The starting design is a 73-residue minibinder that lays its first strand along the target, a PF09148 domain protein from Lachnospiraceae, with its second strand, a loop and two helices also making contact. All structures and outcomes here are computed rather than measured, with each effect judged by comparing predicted interfaces.

Target sequence: MNLKIINICTFGYDRFVDAEMEDKNKIIVHFTEYDEYIDNDKKSELKFVGSIIKGKIRIDLVTGSYVKNGELMFEQPHRHSSHIRATVEVKRIVDEFSLYAKTNICDEEILVEFESNVKYGINDRIYVVGSLEFDIISSIKE

Starting binder: QAQRLLRQPIRSLRELSALVPGFRALEIFPDADAREWVIRFRLPGDDAVQVVRRPTKDDAIQEVARLVERHLN

Predicted complex (target, then binder):
């Protein structure tokens, strides 16, 4: 997916991006910029407002989850934070720590990674609490 | 179990959960405004929610591990 950077917060190697998806819906993602360390209020030279980044989203660092019947939904209640709460539908089990789910975020099934063992079944609707992460494939726009 | 916490760094909350019965990780997320990673958790046998804030995810996890180790001793 392509994300347009609307706002970016930086500290160390961490980047927190308020992004616009192609359908104009907004999400906040985290990624690590291994090539650029920022220790002050300096701005990134590699990725900045107006840049387009291409990659895949996943929900990682899931510490809370349970079966919850209901509509697919998500919310990001914290400002400039990748923290996410979502109801998703399990589509493929990878192992006891990860699965692919259908979400209301995008059309593609996304990877969900847990911080403890889980035992969900295919087509379960589950509520998850974690972080919305972005795995960058390439930076495209100048 | 506590002796293993003393001898090697903990790399994830999953690893800590596997080693310490009763430990519960509640949330881990970045707070960009504060430039910190936040972990909310419960110690074994304690209903109170504990909070750790550190500049990196790894530092936050290490601090949680330290607090759990202290609690078990």
């Amino acid at each position: 997916m392509n994300l347009k950077i609307i706002n970016i917060c930086t500290f160390g190697y961490d980047r927190f991006v308020d992004a616009e998806m192609e359908d104009k819906n907004k999400i906040i993602v985290h990624f690590t910029e291994y090539d650029e360390y920022i220790d002050n209020d300096k701005k990134s030279e590699l990725k900045f407002v107006g840049s387009i980044i291409k990659g895949k989203i996943r929900i990682d660092l899931v510490t809370g989850s349970y079966v919850k019947n209901g509509e697919l939904m998500f919310e990001q209640p914290h400002r400039h934070s990748s923290h996410i709460r979502a109801t998703v539908e399990v589509k493929r089990i990878v192992d006891e720590f990860s699965l692919y789910a259908k979400t209301n975020i995008c059309d593609e099934e996304i990877l969900v990674e847990f911080e403890s063992n889980v035992k969900y079944g295919i087509n379960d609707r589950i509520y998850v609490v974690g972080s919305l992460e972005f795995d960058i494939i390439s930076s495209i726009k100048e | 179990q506590a002796q293993r916490l003393l001898r090697q760094p903990i790399r994830s909350l999953r690893e800590l959960s596997a080693l310490v019965p009763g430990f519960r990780a509640l949330e881990i997320f970045p707070d960009a405004d504060a430039r910190e990673w936040v972990i909310r958790f419960r110690l074994p046998g304690d209903d109170a929610v504990q909070v750790v804030r550190r500049p990196t995810k790894d530092d936050a996890i290490q601090e949680v591990a330290r607090l759990v180790e202290r609690h078990l001793n």

On the binder's first strand, Leu26 and Glu27 form backbone hydrogen bonds to target Thr63, while Pro30 rests on target Phe16. Trp37, on the second strand, lies against target Asp14, His30 and Leu61, and Arg14, on the second helix, meets target Phe97 and Glu115. Each variant is built on the template, meaning the best design so far, and compared with it. Residues belong to the binder unless marked as the target's.

What does Arg14Ser/Glu27Val do to the starting design? Predicted affinity is far lower. In the template, Arg14 lies against target Phe97 and Glu115, and Glu27 forms a salt bridge with target Arg85. Serine has little reach and valine no charge, which may explain the loss, but the variant cannot be placed reliably on the target.

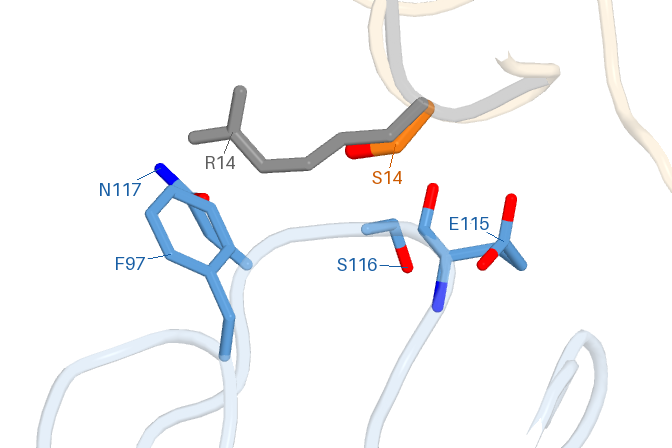
Arg14Ser laid onto the template's pose, with the old side chain gray, the new one orange, and target residues including Phe97 and Glu115 blue. Throughout, dashed lines are the polar contacts of just the one model drawn; a bond that most other predictions lack is treated as absent in the text.

How does Arg14Asn/Asp31Asn fare? It is predicted to be harmful, and its position on the target is uncertain. Asp31, on the first strand, has no stable target contact to lose, so suspicion falls on shortening Arg14, although the substitutions are not tested separately.

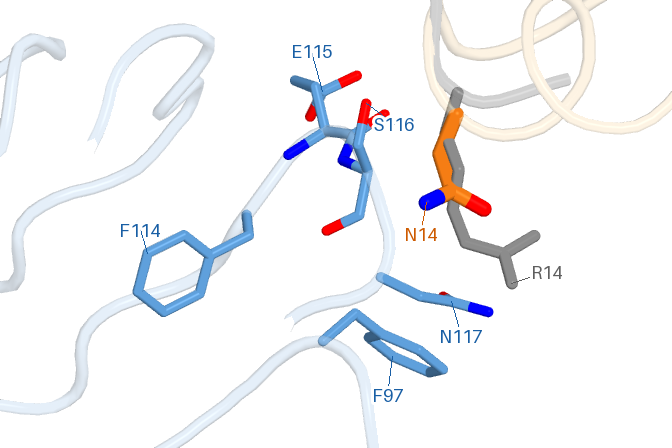
Arg14Asn beside target Phe97, Phe114 and Glu115.

What follows from Phe29Tyr/Glu36Met? The pair is predicted to be harmless, with no real gain, so the template stays. Tyrosine sits against target His78 and His83 as phenylalanine does, and position 36 on the second strand only grazes target Phe11 with either side chain.

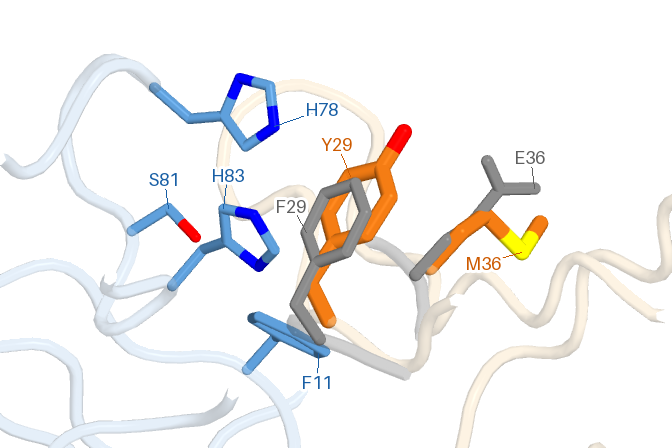
Phe29Tyr/Glu36Met with target Phe11, His78 and His83.

What happens with Arg14Lys/Ala25Leu? Predicted affinity is lower, and no dependable binding arrangement emerges. Lysine keeps the charge but lacks arginine's flat guanidinium group, while leucine adds bulk where Ala25 meets target Thr63. Either could be responsible.

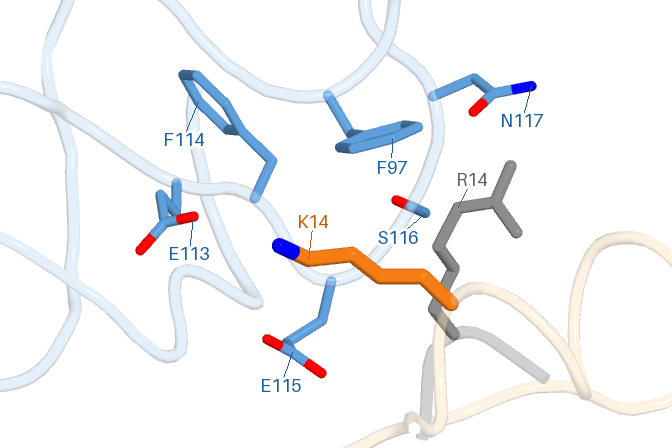
Arg14Lys near target Phe97, Glu113 and Glu115.

How does the first strand respond to Leu26Phe/Ile28Thr? The change is predicted to be harmful. The template's Leu26 bonds to target Thr63 through its backbone, and Ile28 rests on target Leu61. A smaller, polar threonine may suit that leucine poorly, but the variant's placement is too uncertain to tell.

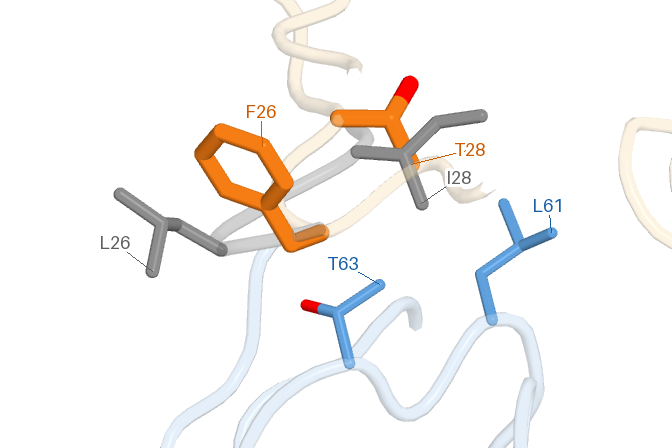
Leu26Phe/Ile28Thr with target Leu61 and Thr63.

What is the effect of Leu13Val/Phe29Met? Predicted affinity is higher, and this variant becomes the template. On the second helix, Leu13's backbone hydrogen bond to target Glu115 gives way to packing by valine, while methionine keeps phenylalanine's contacts with target His78 and His83. Elsewhere, Ser17 gains a hydrogen bond to the backbone of target Glu115, and Ile28 now also reaches target Thr63 and Glu115. The binder seems to settle more closely around this target loop, though neither substitution can be credited alone.

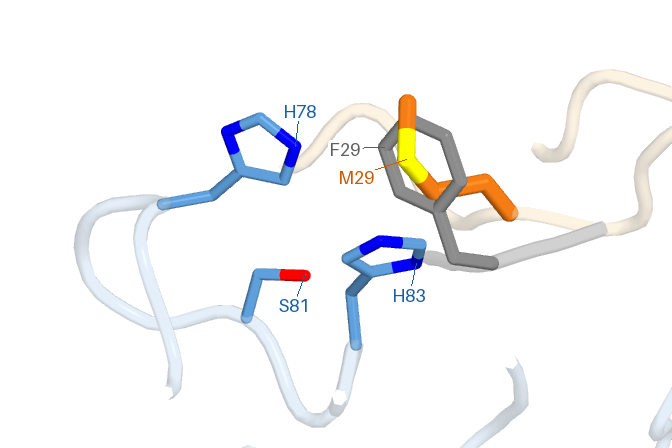
Phe29Met beside target His78, Ser81 and His83.

Where does Met29Ile/Pro30Phe lead? It is predicted to be very helpful, and both substitutions are carried forward. Proline touches target Phe16, whereas Phe30 spans target Phe11 and Phe16, plausibly burying more nonpolar surface in an aromatic cluster. Ile29 keeps target His83 but gives up target His78. Ala18 also comes to rest on target Phe97, while Arg35 loses a hydrogen bond to the backbone of target Asn40. The new ring is an attractive explanation, but the gain belongs to the pair.

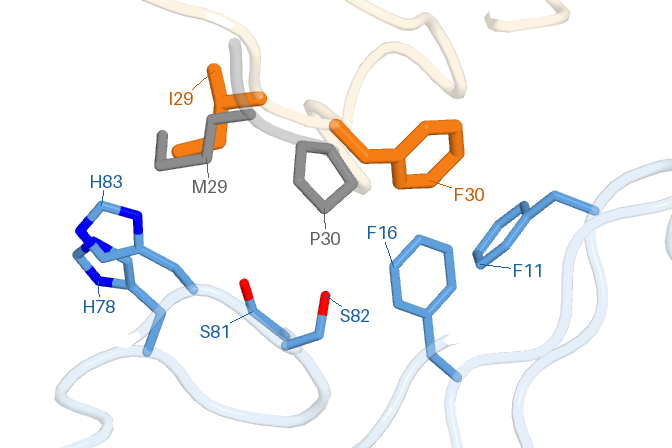
Met29Ile/Pro30Phe with target Phe11, Phe16, His78 and His83.

What comes of Arg14Asn/Arg35Lys? Predicted affinity is much lower. In this template, Arg14 forms salt bridges with target Asp60 and Glu115. Asparagine retains the packing and the hydrogen bonds involving backbone atoms, but loses those bridges. Since Lys35 lies on target Phe11 just as arginine does, the missing charge pairing at position 14 is the likelier cause.

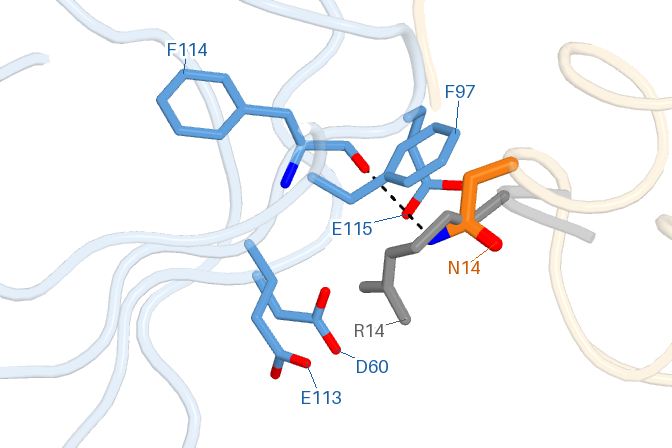
Arg14Asn among target Asp60, Phe97 and Glu115.

And Arg14Lys/Phe30Tyr? This pair is predicted to be very harmful. Despite its charge, lysine loses the salt bridges and the hydrogen bond to the backbone of target Phe114, suggesting that arginine's shape matters too. Tyr30 keeps target Phe16 and adds a backbone hydrogen bond to target Ser81, but leaves target Phe11. Trp37 also loses its hold on target Asp14. New salt bridges, from Asp33 to target Arg79 and from Arg35 to target Asp41, evidently do not compensate.

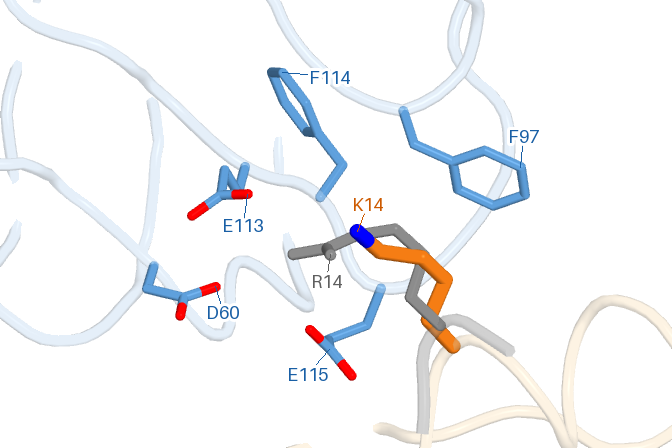
Arg14Lys with target Asp60, Phe114 and Glu115.

How does the interface take Leu26Glu/Trp37Val? Predicted affinity ends up far lower. Position 26 keeps its backbone hydrogen bond to target Thr63. Tryptophan, however, hydrogen-bonds to target Asp14 and covers target Phe16, His30 and Leu61, whereas valine makes no lasting contact. The binder shifts, and Arg14 loses its bridge to target Asp60, consistent with the large indole ring acting as an anchor.

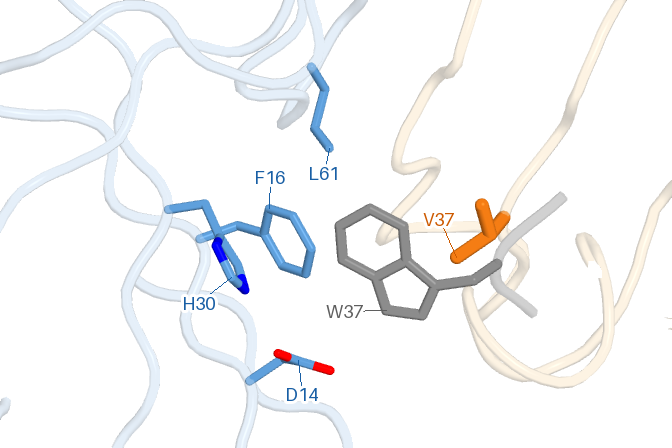
Trp37Val with target Asp14, Phe16, His30 and Leu61.

What does Ser12His/Ala25Val bring? It is predicted to be helpful and becomes the template. Ala25 only brushes target Thr63, while valine fits against both target Thr63 and Glu115, perhaps filling spare room with a branched side chain well suited to a strand. In a binder loop, His12 lightly touches target Glu115, where serine has no regular contact. Val13 also trades its packing on that glutamate for a backbone hydrogen bond. The contacts point toward Val25 without isolating it.

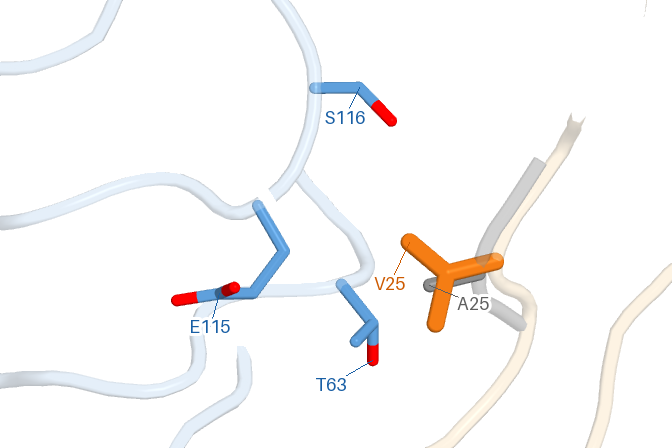
Ala25Val beside target Thr63, Glu115 and Ser116.

How does Ile28Val/Trp37Val compare? Its predicted affinity is much lower, and the binder finds no reliable position. Both substitutions trim side chains that meet target Leu61, and the second again removes the ring that bonds to target Asp14. Lost packing is a reasonable inference, though the share due to each is unknown.

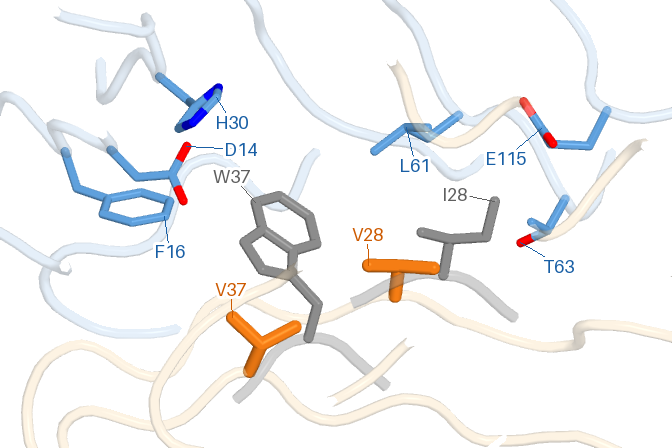
Ile28Val/Trp37Val with target Asp14, His30, Leu61 and Thr63.

What results from Arg14Ile/Ala18Leu on the second helix? The pair is predicted to be strongly harmful. By now Arg14 forms salt bridges with target Asp60, Glu113 and Glu115. Isoleucine lies against target Phe97, Glu115 and Ser116, but forfeits the bridges and the bond to the backbone of target Phe114. Leu18 meets target Phe97 as alanine does. Nonpolar contact appears to be a poor replacement for charge pairing at this acidic patch.

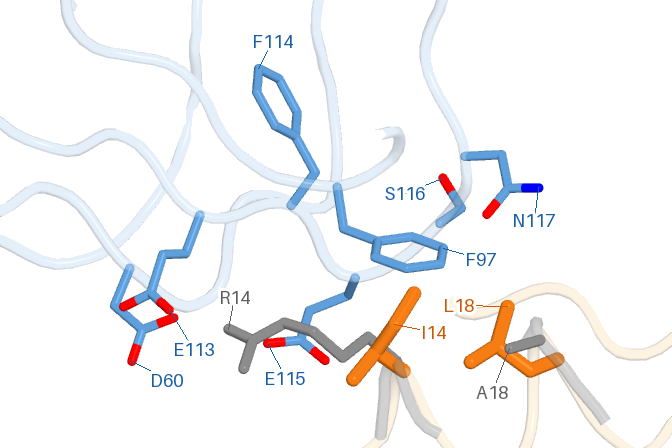
Arg14Ile/Ala18Leu among target Asp60, Phe97, Glu113 and Glu115.

What about Arg14Met/Glu27Tyr? Predicted affinity is far lower, with no trustworthy placement of the binder. Methionine is long and flexible but cannot form arginine's salt bridges. Glu27 only skims target Thr63 in the template, so it has little contact to lose, although a bulky tyrosine could carry its own cost.

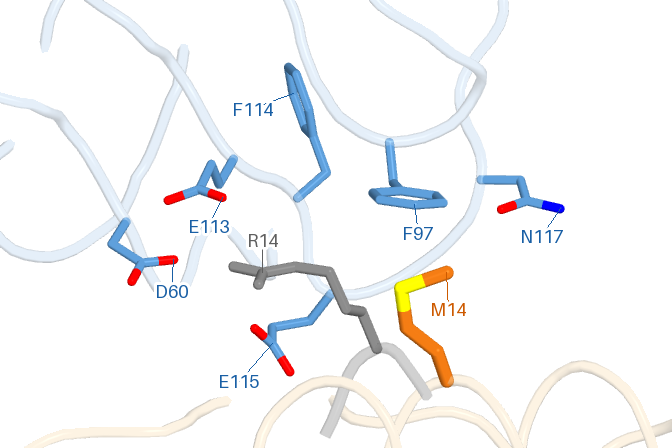
Arg14Met near target Asp60, Glu113 and Glu115.

Which way does Val25Ser/Lys57Arg move the design? It is predicted to be very harmful. Small, polar serine hardly reaches target Thr63 and Glu115, where valine packs. On the third helix, Lys57's contact with target Leu61 is replaced by a salt bridge from arginine to target Glu133. Both positions lose packing, which may outweigh the new bridge.

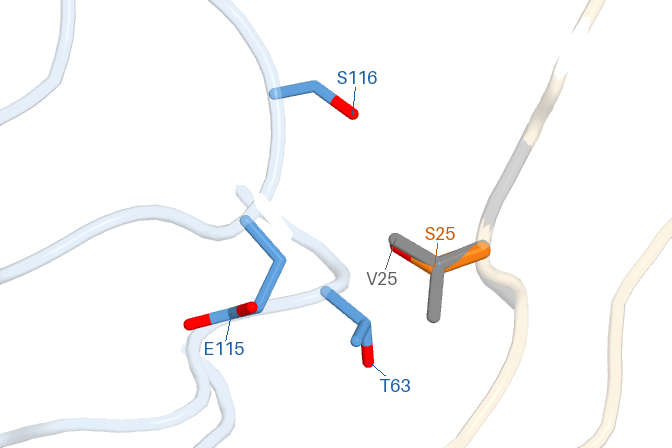
Val25Ser with target Thr63, Glu115 and Ser116.

How does Val25Ile/Glu27Thr turn out? Predicted affinity is much lower. Isoleucine meets target Thr63 and Glu115 just as valine does, and position 27 remains in glancing contact with target Thr63. The contacts do not explain this result.

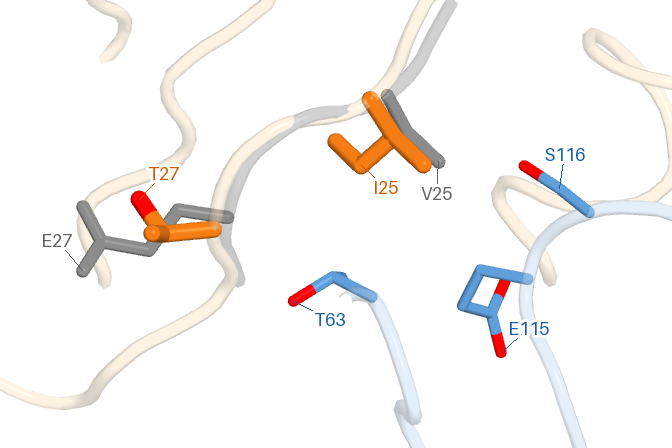
Val25Ile/Glu27Thr beside target Thr63, Glu115 and Ser116.

What is the outcome of Arg14Lys/Trp37Phe? The combination is predicted to be severely harmful, and its binding geometry is unresolved. Each substitution keeps the chemical class but discards a feature the template uses: the guanidinium that engages the target's acidic patch, and the indole NH that can donate a hydrogen bond to target Asp14. Either loss could contribute.

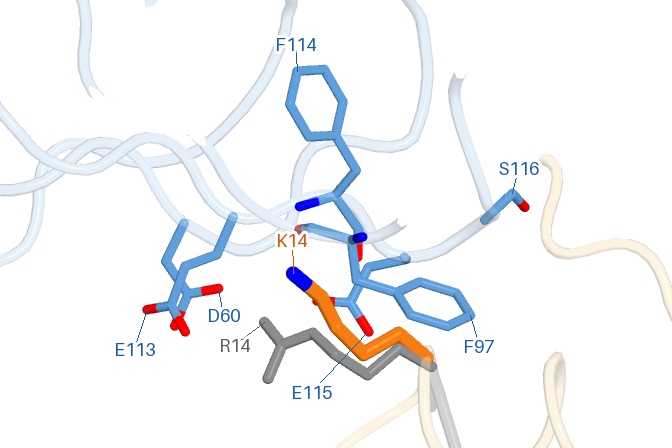
Arg14Lys laid onto the template's pose, with target Asp60, Glu113 and Glu115.

What happens with Arg14Lys/Ile29Ser? Predicted affinity is lower. Lysine stays against target Phe97 and Glu115 but again lacks the salt bridges and the bond to the backbone of target Phe114. Ser29 gives up only a faint contact with target His83, so position 14 probably accounts for more of the decline.

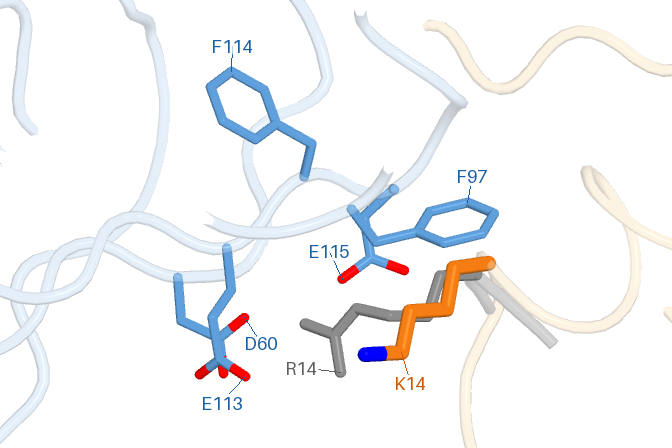
Arg14Lys among target Asp60, Phe97, Phe114 and Glu115.

How does Val13Phe/Pro55His fare? It is predicted to be highly harmful. Locally little changes: position 13 keeps its backbone hydrogen bond to target Glu115, and loop position 55 still just grazes target Asp14. His12 gains a hydrogen bond to target Glu115, but Arg14's backbone bond and Val25's packing with that residue disappear, as does Ala18's contact with target Phe97. Phe30 adds a backbone bond to target Ser81. The larger side chains may disturb how the second helix sits.

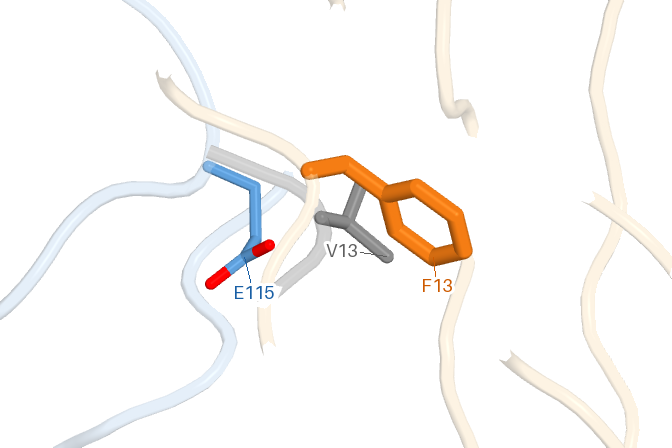
Val13Phe beside target Glu115.

The best design overall carries Ser12His/Leu13Val/Ala25Val/Phe29Ile/Pro30Phe relative to the start. Its predicted affinity is far higher, and its interface is modelled with confidence.

Final binder: QAQRLLRQPIRHVRELSALVPGFRVLEIIFDADAREWVIRFRLPGDDAVQVVRRPTKDDAIQEVARLVERHLN

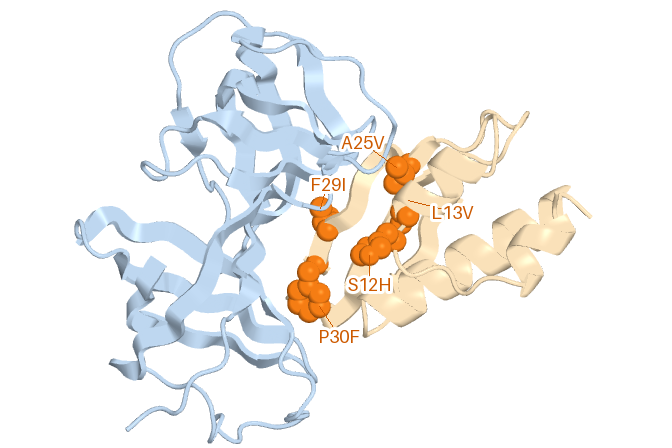
The final complex, with the target pale blue, the binder pale orange and side chains that differ from the start as orange spheres.

Against this target, the predictions favor arginine at binder position 14 to pair with target Asp60, Glu113 and Glu115, tryptophan at 37 to cover target Asp14, His30 and Leu61, and phenylalanine at 30 to join target Phe11 and Phe16. They also favor branched nonpolar side chains, Val25 and Ile28, around the backbone bond from Leu26 to target Thr63, and a compact Val13 by target Glu115. Position 29 is more permissive, accepting aromatic or aliphatic side chains.

Because substitutions come in pairs, these individual preferences remain inferences. Still, predicted affinity is lower in every variant that replaces Arg14 or Trp37, even conservatively, and in those that shrink Ile28, replace Val25 or put a bulky ring at 13. The predictions favor avoiding such changes and preserving the central packing and charge pairing over adding salt bridges elsewhere.